# Minibinder mutations against the endoribonuclease YbeY

This site on YbeY from Balneolaceae mixes exposed aromatic side chains with acidic ones, beside a strand edge open to backbone pairing. A binder has to cover the greasy surface without leaving nearby polar groups short of partners.

Target: MAESEANIELFNQTDQSLPLSPSACHVILSAIMRHENCSFDFVEVVYVDEEEIVRVNREYLERAYVTDIISFRYDEESGEKEGIQGTLFCCAPRISEQAEEFDEPEKKEFQRILIHGLLHLVGYDDQSEEEKQKMRSRENFYLEHIV

Starting 64-residue binder: MRRTLNFFPRSESELEALLAELREADPDIRVRRVGPGVFRVTDEDGNLIARIYLIDEDSEFKTR

In silico complex, binder last:
């Protein structure tokens, strides 16, 4: 029986209710560790509003636009699959808006964005068309197995 | 309603300057390191008032 439990913490810095619980986040993280053969030592998931996500984006990436998620990985050797540590800044109102735009249940869109961020921490990227297709395929895999 | 602030100092000296500013505003804050370069700042009652992320060369930010 696996005992590699990552420390994942959820913080809501918005006035909006979140359709994800800490236990749901733990289930998602555990599935990723198992199927990607990786481990996480420490993950924060911080839900922020549009003003804050723009501020974070501007200060670090020199970009001034709203995005749904920013992933920040701390550890010294990028690409290592053991002992991953990071923070995901998730724009809750943008994710809610995306769910409506895509005609998807709000909870499912929040789950997809969380999975997307965690896969970035593992080492997936989505810059090229090939990378985007792979990322989407992995997102769908986790949504089908944990929802 | 008070907002928790997120700060992203780019150096140890910026981090120390930031902490000095926070302590000047409230000398009773407590600072706890929760990860490499990651700090949480609470007031005396335990309310989270700030998160601090010290950025260096090995840090990776990605946006969608």
């Amino acid at each position: 029986m696996a005992e590699s439990e990552a420390n994942i913490e959820l913080f809501n810095q918005t006035d909006q209710s979140l359709p994800l619980s800490p236990s749901a986040c733990h289930v998602i993280l555990s599935a990723i560790m198992r199927h990607e053969n990786c481990s996480f030592d420490f993950v924060e998931v911080v839900y922020v509003d549009e003003e804050e996500i723009v501020r974070v984006n501007r200060e670090y990436l020199e970009r001034a636009y709203v995005t749904d998620i920013i992933s920040f990985r701390y550890d010294e050797e990028s690409g290592e699959k053991e002992g991953i540590q990071g923070t995901l800044f998730c724009c809750a109102p943008r994710i809610s808006e995306q769910a409506e735009e895509f005609d998807e249940p709000e909870k499912k869109e929040f789950q997809r964005i969380l999975i997307h961020g965690l896969l970035h921490l593992v080492g997936y990227d989505d810059q090229s068309e090939e990378e985007k297709q792979k990322m989407r395929s992995r997102e769908n895999f986790y949504l089908e197995h944990i929802v | 309603m008070r907002r928790t602030l997120n700060f992203f100092p780019r150096s140890e000296s910026e981090l120390e300057a930031l902490l000095a500013e926070l302590r000047e505003a409230d000398p009773d804050i407590r600072v706890r390191r929760v990860g490499p370069g990651v700090f949480r700042v609470t007031d005396e009652d335990g309310n989270l008032i700030a998160r601090i992320y010290l950025i260096d060369e090995d840090s990776e930010f990605k946006t969608r």

All structures and outcomes here are computed predictions, untested by experiment. Each mutant is compared with the template, the best design so far. Binder residues go by position, while names such as F72 always belong to the target.

## P to R at position 36, K to Y at position 62

Proline 36 rests on Y74 and Q85; lysine 62 pairs its backbone with S71 and touches H120. Predicted binding is stronger, and this mutant becomes the template. The arginine hydrogen-bonds to Y74's backbone and reaches D75 and E76, while the tyrosine keeps the old contacts and packs against S71. Either a cation beside acids or broader ring contact could explain the gain.

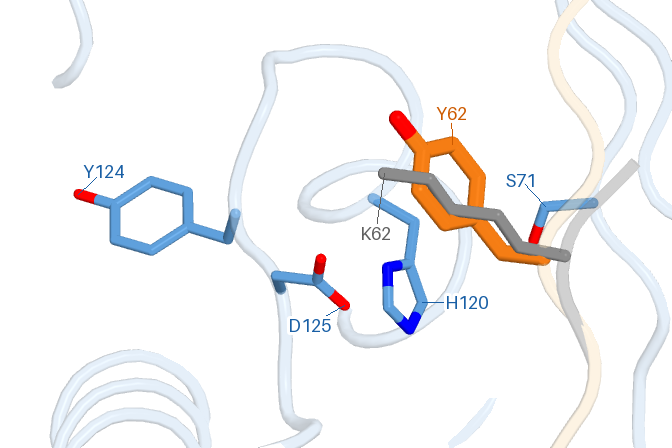
K to Y at position 62 near S71 and H120, with the old side chain gray, the new orange and target residues blue. Here and below, any dashes link polar atoms that lie close in one sampled model; the text follows the consensus of the predictions, so the two can differ.

## R to Q at position 3, D to Y at position 58

Arginine 3 forms a salt bridge with D49, and aspartate 58 only grazes R73. Computed binding goes up, so both mutations are kept. The glutamine has no lasting contact, but the tyrosine lies against E76. Removing negative charge beside this acidic loop plausibly outweighs the lost bridge.

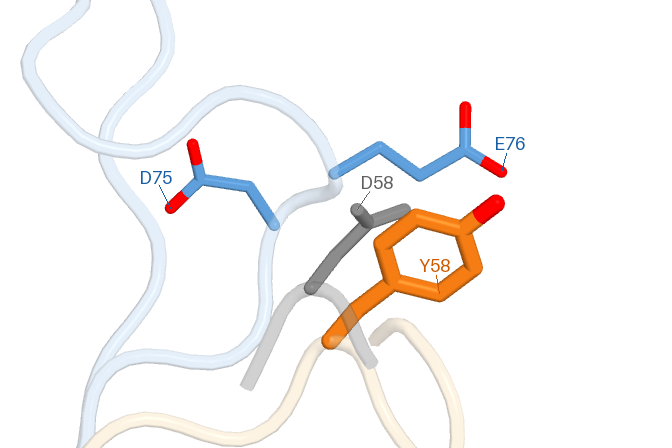
D to Y at position 58, with D75 and E76.

## R to M at position 10, Y to W at position 53

Arginine 10 hydrogen-bonds to E59's backbone. Tyrosine 53 bonds to E44 amid F72, Y74, T87 and F89. Predicted binding is far weaker, and the template stays. No reliable bound arrangement emerges. Tryptophan may be too bulky here, though methionine also gives up a hydrogen bond.

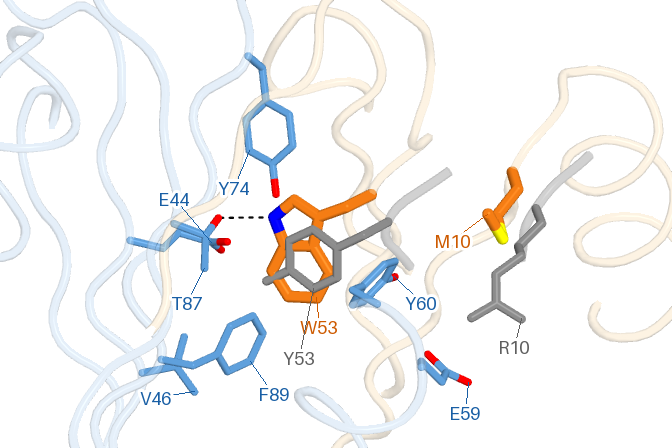
Y to W at position 53 and R to M at position 10, with E44, E59 and F89.

## S to V at position 59, E to T at position 60

Serine 59 touches F72; glutamate 60 pairs its backbone with R73 and bonds to S78. The mutant is superior by the score and becomes the template. Valine covers both F72 and Y74, threonine preserves the pairing, and position 58 gains backbone pairing with D75. Both new residues are β-branched, which probably steadies the binder's strand.

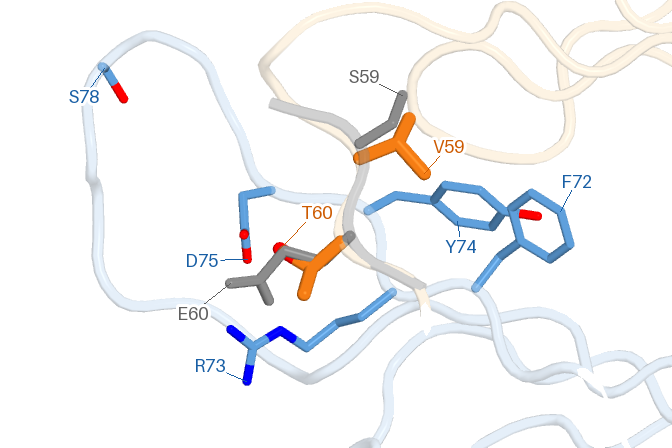
S to V at position 59 and E to T at position 60, with F72, R73 and Y74.

## F to V at position 8, R to H at position 36, Y to H at position 58

Phenylalanine 8 sits on V56 and F89, arginine 36 contacts E76 and Q85, and tyrosine 58 contacts D75 and E77. Computed binding drops sharply, and the mutant is discarded. Valine touches only E59, and the histidines retain only backbone bonds. Uncovering V56 and F89 may be costly, but all three side chains lose packing.

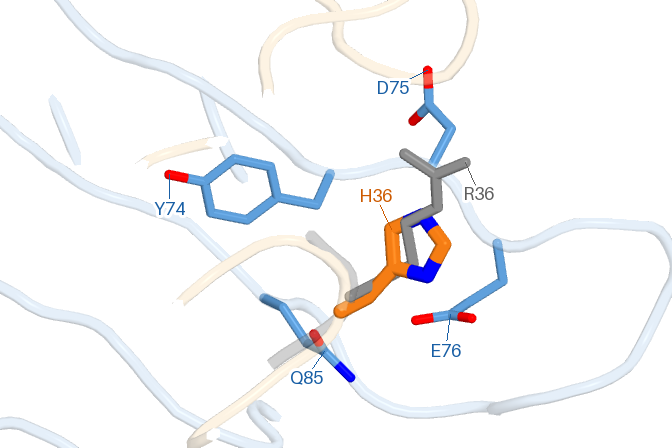
R to H at position 36, with E76 and Q85.

## V to D at position 38, Y to W at position 58, F to I at position 61

Valine 38 lies on F42 and Y74, tyrosine 58 on E77, and phenylalanine 61 on Y60, L61 and F72. The set is expected to hurt badly and is dropped. Tryptophan adds E76 contact, isoleucine loses Y60, and aspartate lands near E44, which loses its bond to position 53. Repulsion between the acids is a likely contributor.

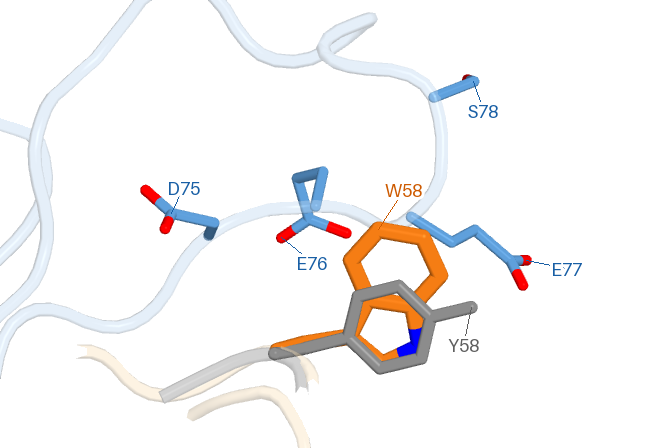
Y to W at position 58, with D75, E76 and E77.

## N to H at position 6, R to N at position 64

Asparagine 6 hydrogen-bonds to Q13, E52 and R55. Arginine 64 forms a salt bridge with D68 and contacts Y65, T67, I69 and H116. The mutant is far inferior by the score, leaving the template unchanged. Histidine keeps only E52. The new asparagine still bonds to T67, D68 and H116, but without charge or long reach. Both polar networks thin out, which probably explains the loss.

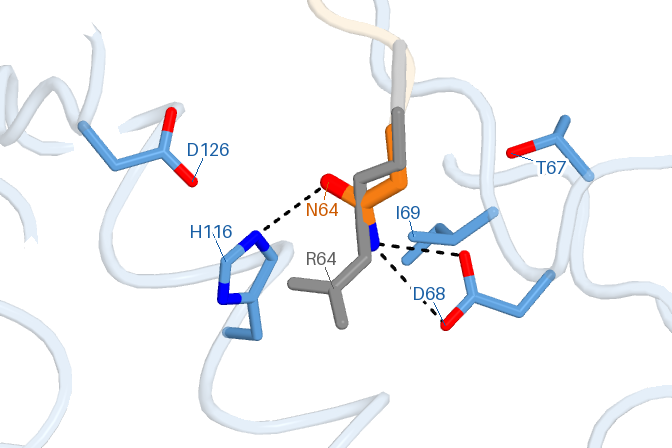
R to N at position 64, with D68 and H116.

## V to S at position 38, T to F at position 63

Valine 38 packs against F42 and Y74, and threonine 63 against L61. The pair is predicted to diminish binding greatly and is not kept. Serine bonds to E44, which again loses position 53, while phenylalanine merely brushes Y65, I69 and I70. Both positions seem to give up useful nonpolar contact.

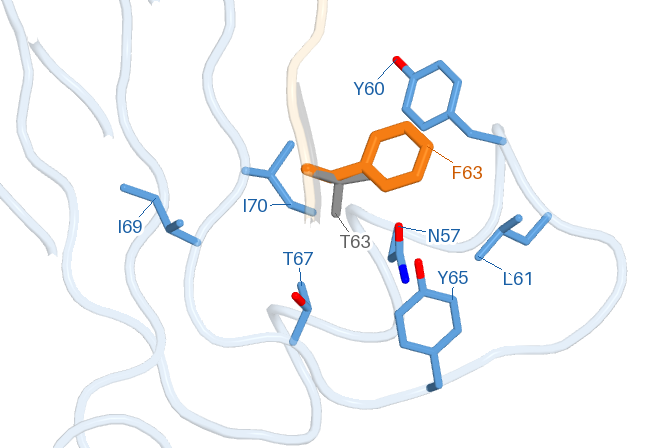
T to F at position 63, with L61, Y65 and I70.

## M to H at position 1, N to P at position 6

Methionine 1 has no stable contact, whereas asparagine 6 bonds to Q13, E52 and R55. Predicted binding is weaker, so the template stands. Histidine reaches Q13 and T14, but proline simply leans on E52. It cannot donate hydrogen bonds and apparently offers too little packing in exchange.

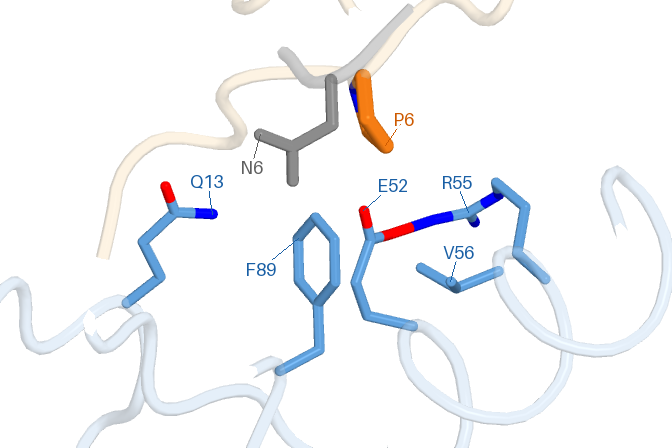
N to P at position 6, with Q13, E52 and R55.

## N to F at position 6, Y to N at position 58

Asparagine 6 holds the same polar network, and tyrosine 58 pairs with D75's backbone and touches E77. Computed binding goes down, and neither mutation is kept. Phenylalanine trades hydrogen bonds for packing on Q13, V46, V48, E52 and F89. Position 58 all but lets go of the target, a plausible source of the loss.

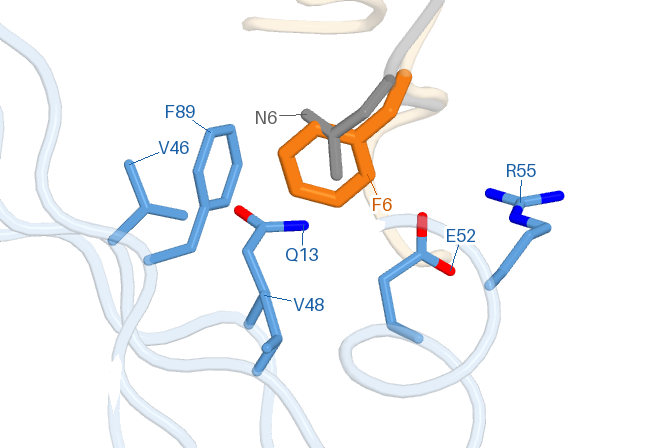
N to F at position 6, with V46, V48 and F89.

## G to A at position 35, I to L at position 55

Glycine 35 skims F42 and Q85; isoleucine 55 touches Y60 and F72. Predicted binding is about the same, and the template is retained. Alanine gains F42 while leucine keeps only Y60, so small packing changes may cancel.

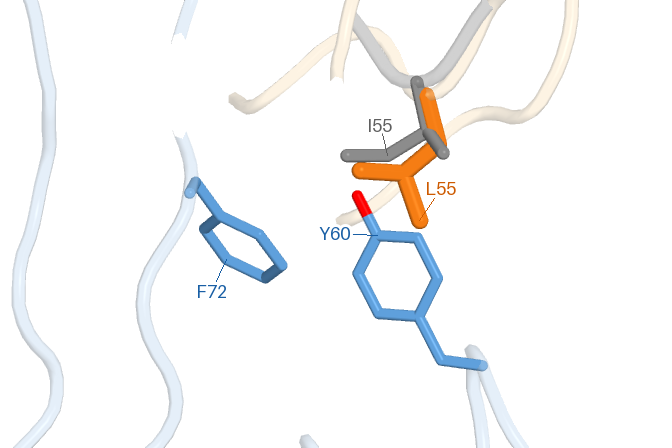
I to L at position 55, with Y60 and F72.

## Q to K at position 3, R to H at position 10, I to L at position 55

Glutamine 3 has no steady partner, arginine 10 now hardly reaches E59, and isoleucine 55 touches Y60 and F72. The combination is predicted to boost binding and becomes the template. Lysine only approaches D49, histidine bonds to E59's backbone, and leucine settles on F72. Since leucine brought no gain in the previous mutant, the restored bond or added charge near D49 may matter more.

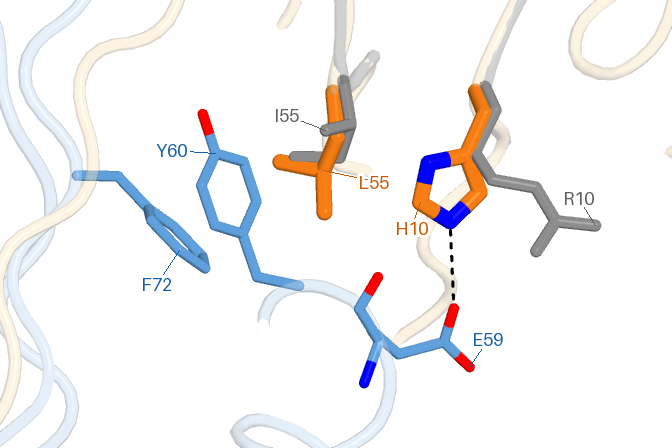
I to L at position 55 and R to H at position 10, with E59 and F72.

## R to H at position 40, N to D at position 47

Arginine 40 forms salt bridges with E9 and E44 and lies on F11; asparagine 47 has no steady contact. Computed binding barely moves, so the template stays. Histidine keeps F11 and hydrogen-bonds to E44, while aspartate stays unengaged. The salt bridges appear replaceable.

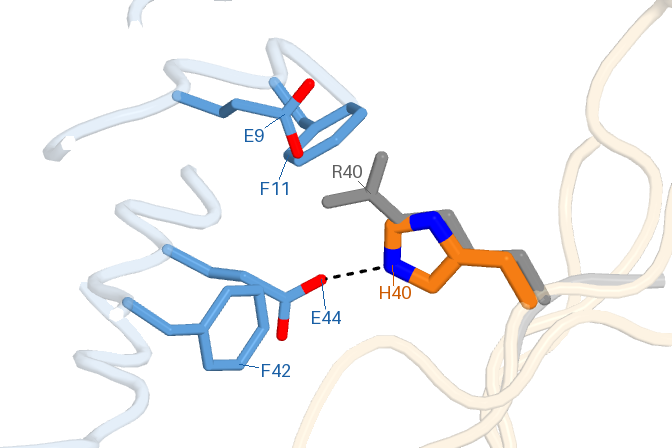
R to H at position 40, with E9, F11 and E44.

## N to F at position 6, F to A at position 61, T to I at position 63

Asparagine 6 bonds to Q13, E52 and R55. Phenylalanine 61 covers Y60, L61, I70 and F72, and threonine 63 touches L61. The mutant is level by the score and is not adopted. Position 6 again packs around V46 and F89. Alanine gives up L61 and I70, but isoleucine covers both, perhaps compensating.

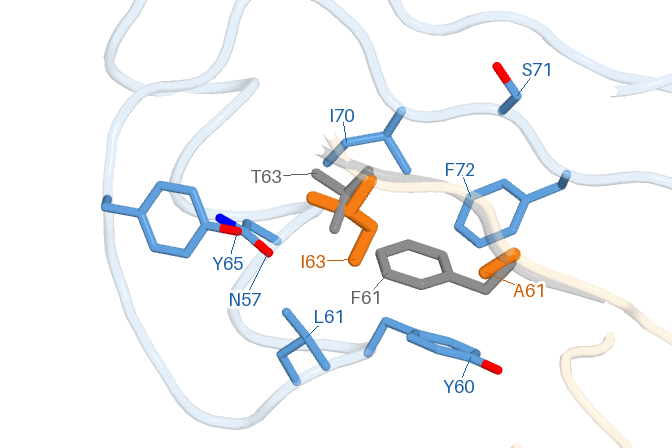
T to I at position 63 and F to A at position 61, with L61, I70 and F72.

## R to M at position 51, L to Y at position 55

Arginine 51 lies on F11 and bonds to Q13; leucine 55 touches F72. These mutations are expected to hurt and are set aside. Methionine keeps only F11, and tyrosine shifts to Y60. The missing bond or the bulkier ring could be responsible.

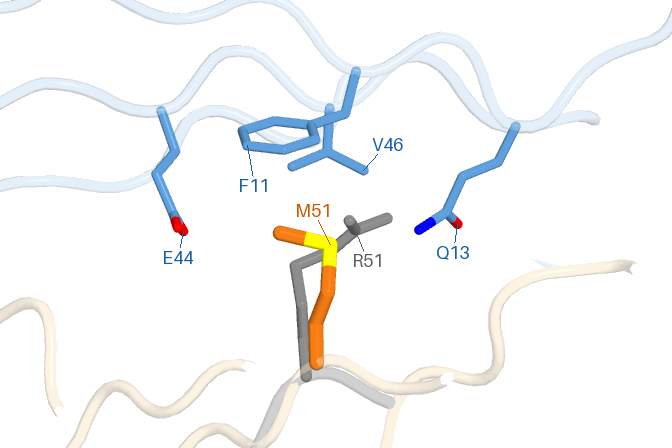
R to M at position 51, with F11 and Q13.

## Y to R at position 53, V to I at position 59

Tyrosine 53 bonds to E44 and packs on T87 and F89; valine 59 contacts Y60, F72 and Y74. Predicted binding is much weaker, and the template remains. Once more, replacing this tyrosine coincides with no dependable complex. That suggests a need for its shape and hydroxyl, although isoleucine could also crowd the interface.

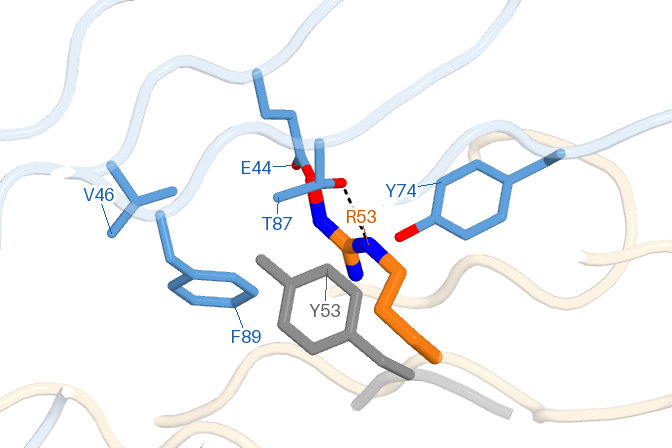
Y to R at position 53, with E44, T87 and F89.

## R to Q at position 51, Y to H at position 58

Arginine 51 contacts F11 and Q13, and tyrosine 58 contacts D75 and E77. Computed binding is essentially unchanged, so the template is kept. Both replacements preserve these contacts. Position 51 seems not to need charge, and the earlier large loss involving histidine 58 more likely arose at position 8 or 36.

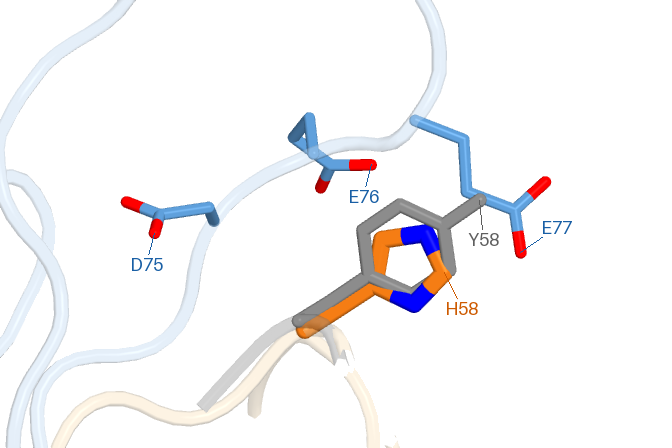
Y to H at position 58, with D75 and E77.

## F to Y at position 8, R to V at position 64

Phenylalanine 8 packs on V56, E59, F72 and F89; arginine 64 engages Y65, T67, D68 and H116. The mutant is inferior by the score and is dropped. Tyrosine gains a bond to E52 but loses F72, and valine merely touches D68. Losing the arginine's salt bridge and hydrogen bonds is the likelier cost.

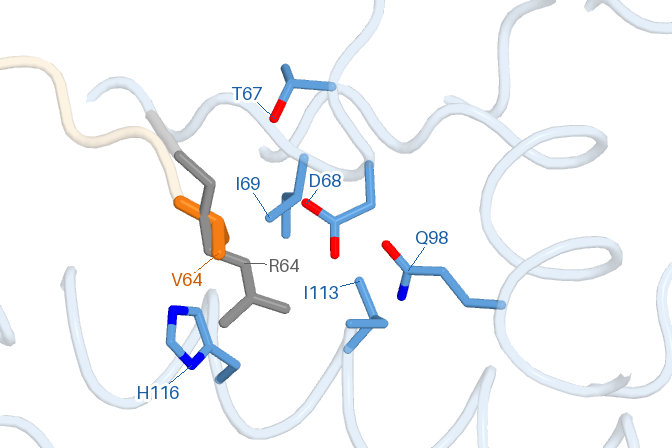
R to V at position 64, with D68 and H116.

## What the predictions favor

The best design is the template that gained lysine 3, histidine 10 and leucine 55. It also carries arginine 36, tyrosine 58, valine 59, threonine 60 and tyrosine 62. Its modelled interface is confident, and its predicted binding is far stronger than the starting design's.

Final binder: MRKTLNFFPHSESELEALLAELREADPDIRVRRVGRGVFRVTDEDGNLIARIYLLDEYVTFYTR

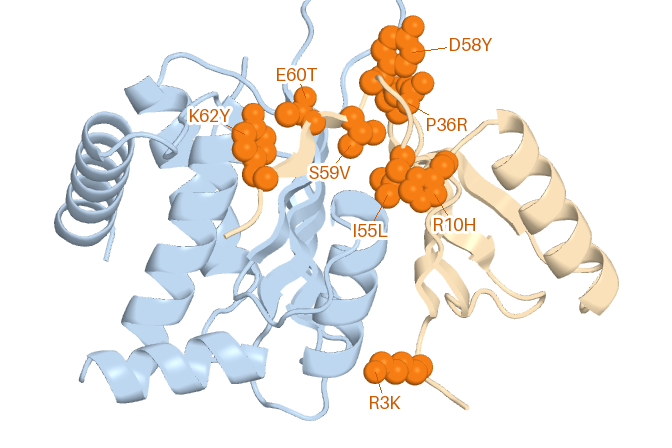
The final complex, with the target pale blue, the binder pale orange and side chains that differ from the start as orange spheres.

Every mutant combines mutations, so preferences at single positions are inferences. The predictions favor a binder strand, around positions 58 to 62, paired with S71, R73 and D75, with rings at 58 and 62 and β-branched residues at 59 and 60. Tyrosine 53 links E44 to the surface at F89, while phenylalanine 8 and valine 38 cover nearby hydrophobic patches. Positions 61 and 63 can apparently share the task of covering L61 and I70.

At the edges, the models favor arginine 36 by the acidic loop, arginine 64 at D68 and H116, and hydrogen-bonding side chains at 10, 40 and 51. Position 6 suits asparagine and can tolerate phenylalanine. The changes to avoid are replacing tyrosine 53, shrinking position 8 or 64, putting an acid or small polar residue at 38, and introducing proline at 6 or phenylalanine at 63.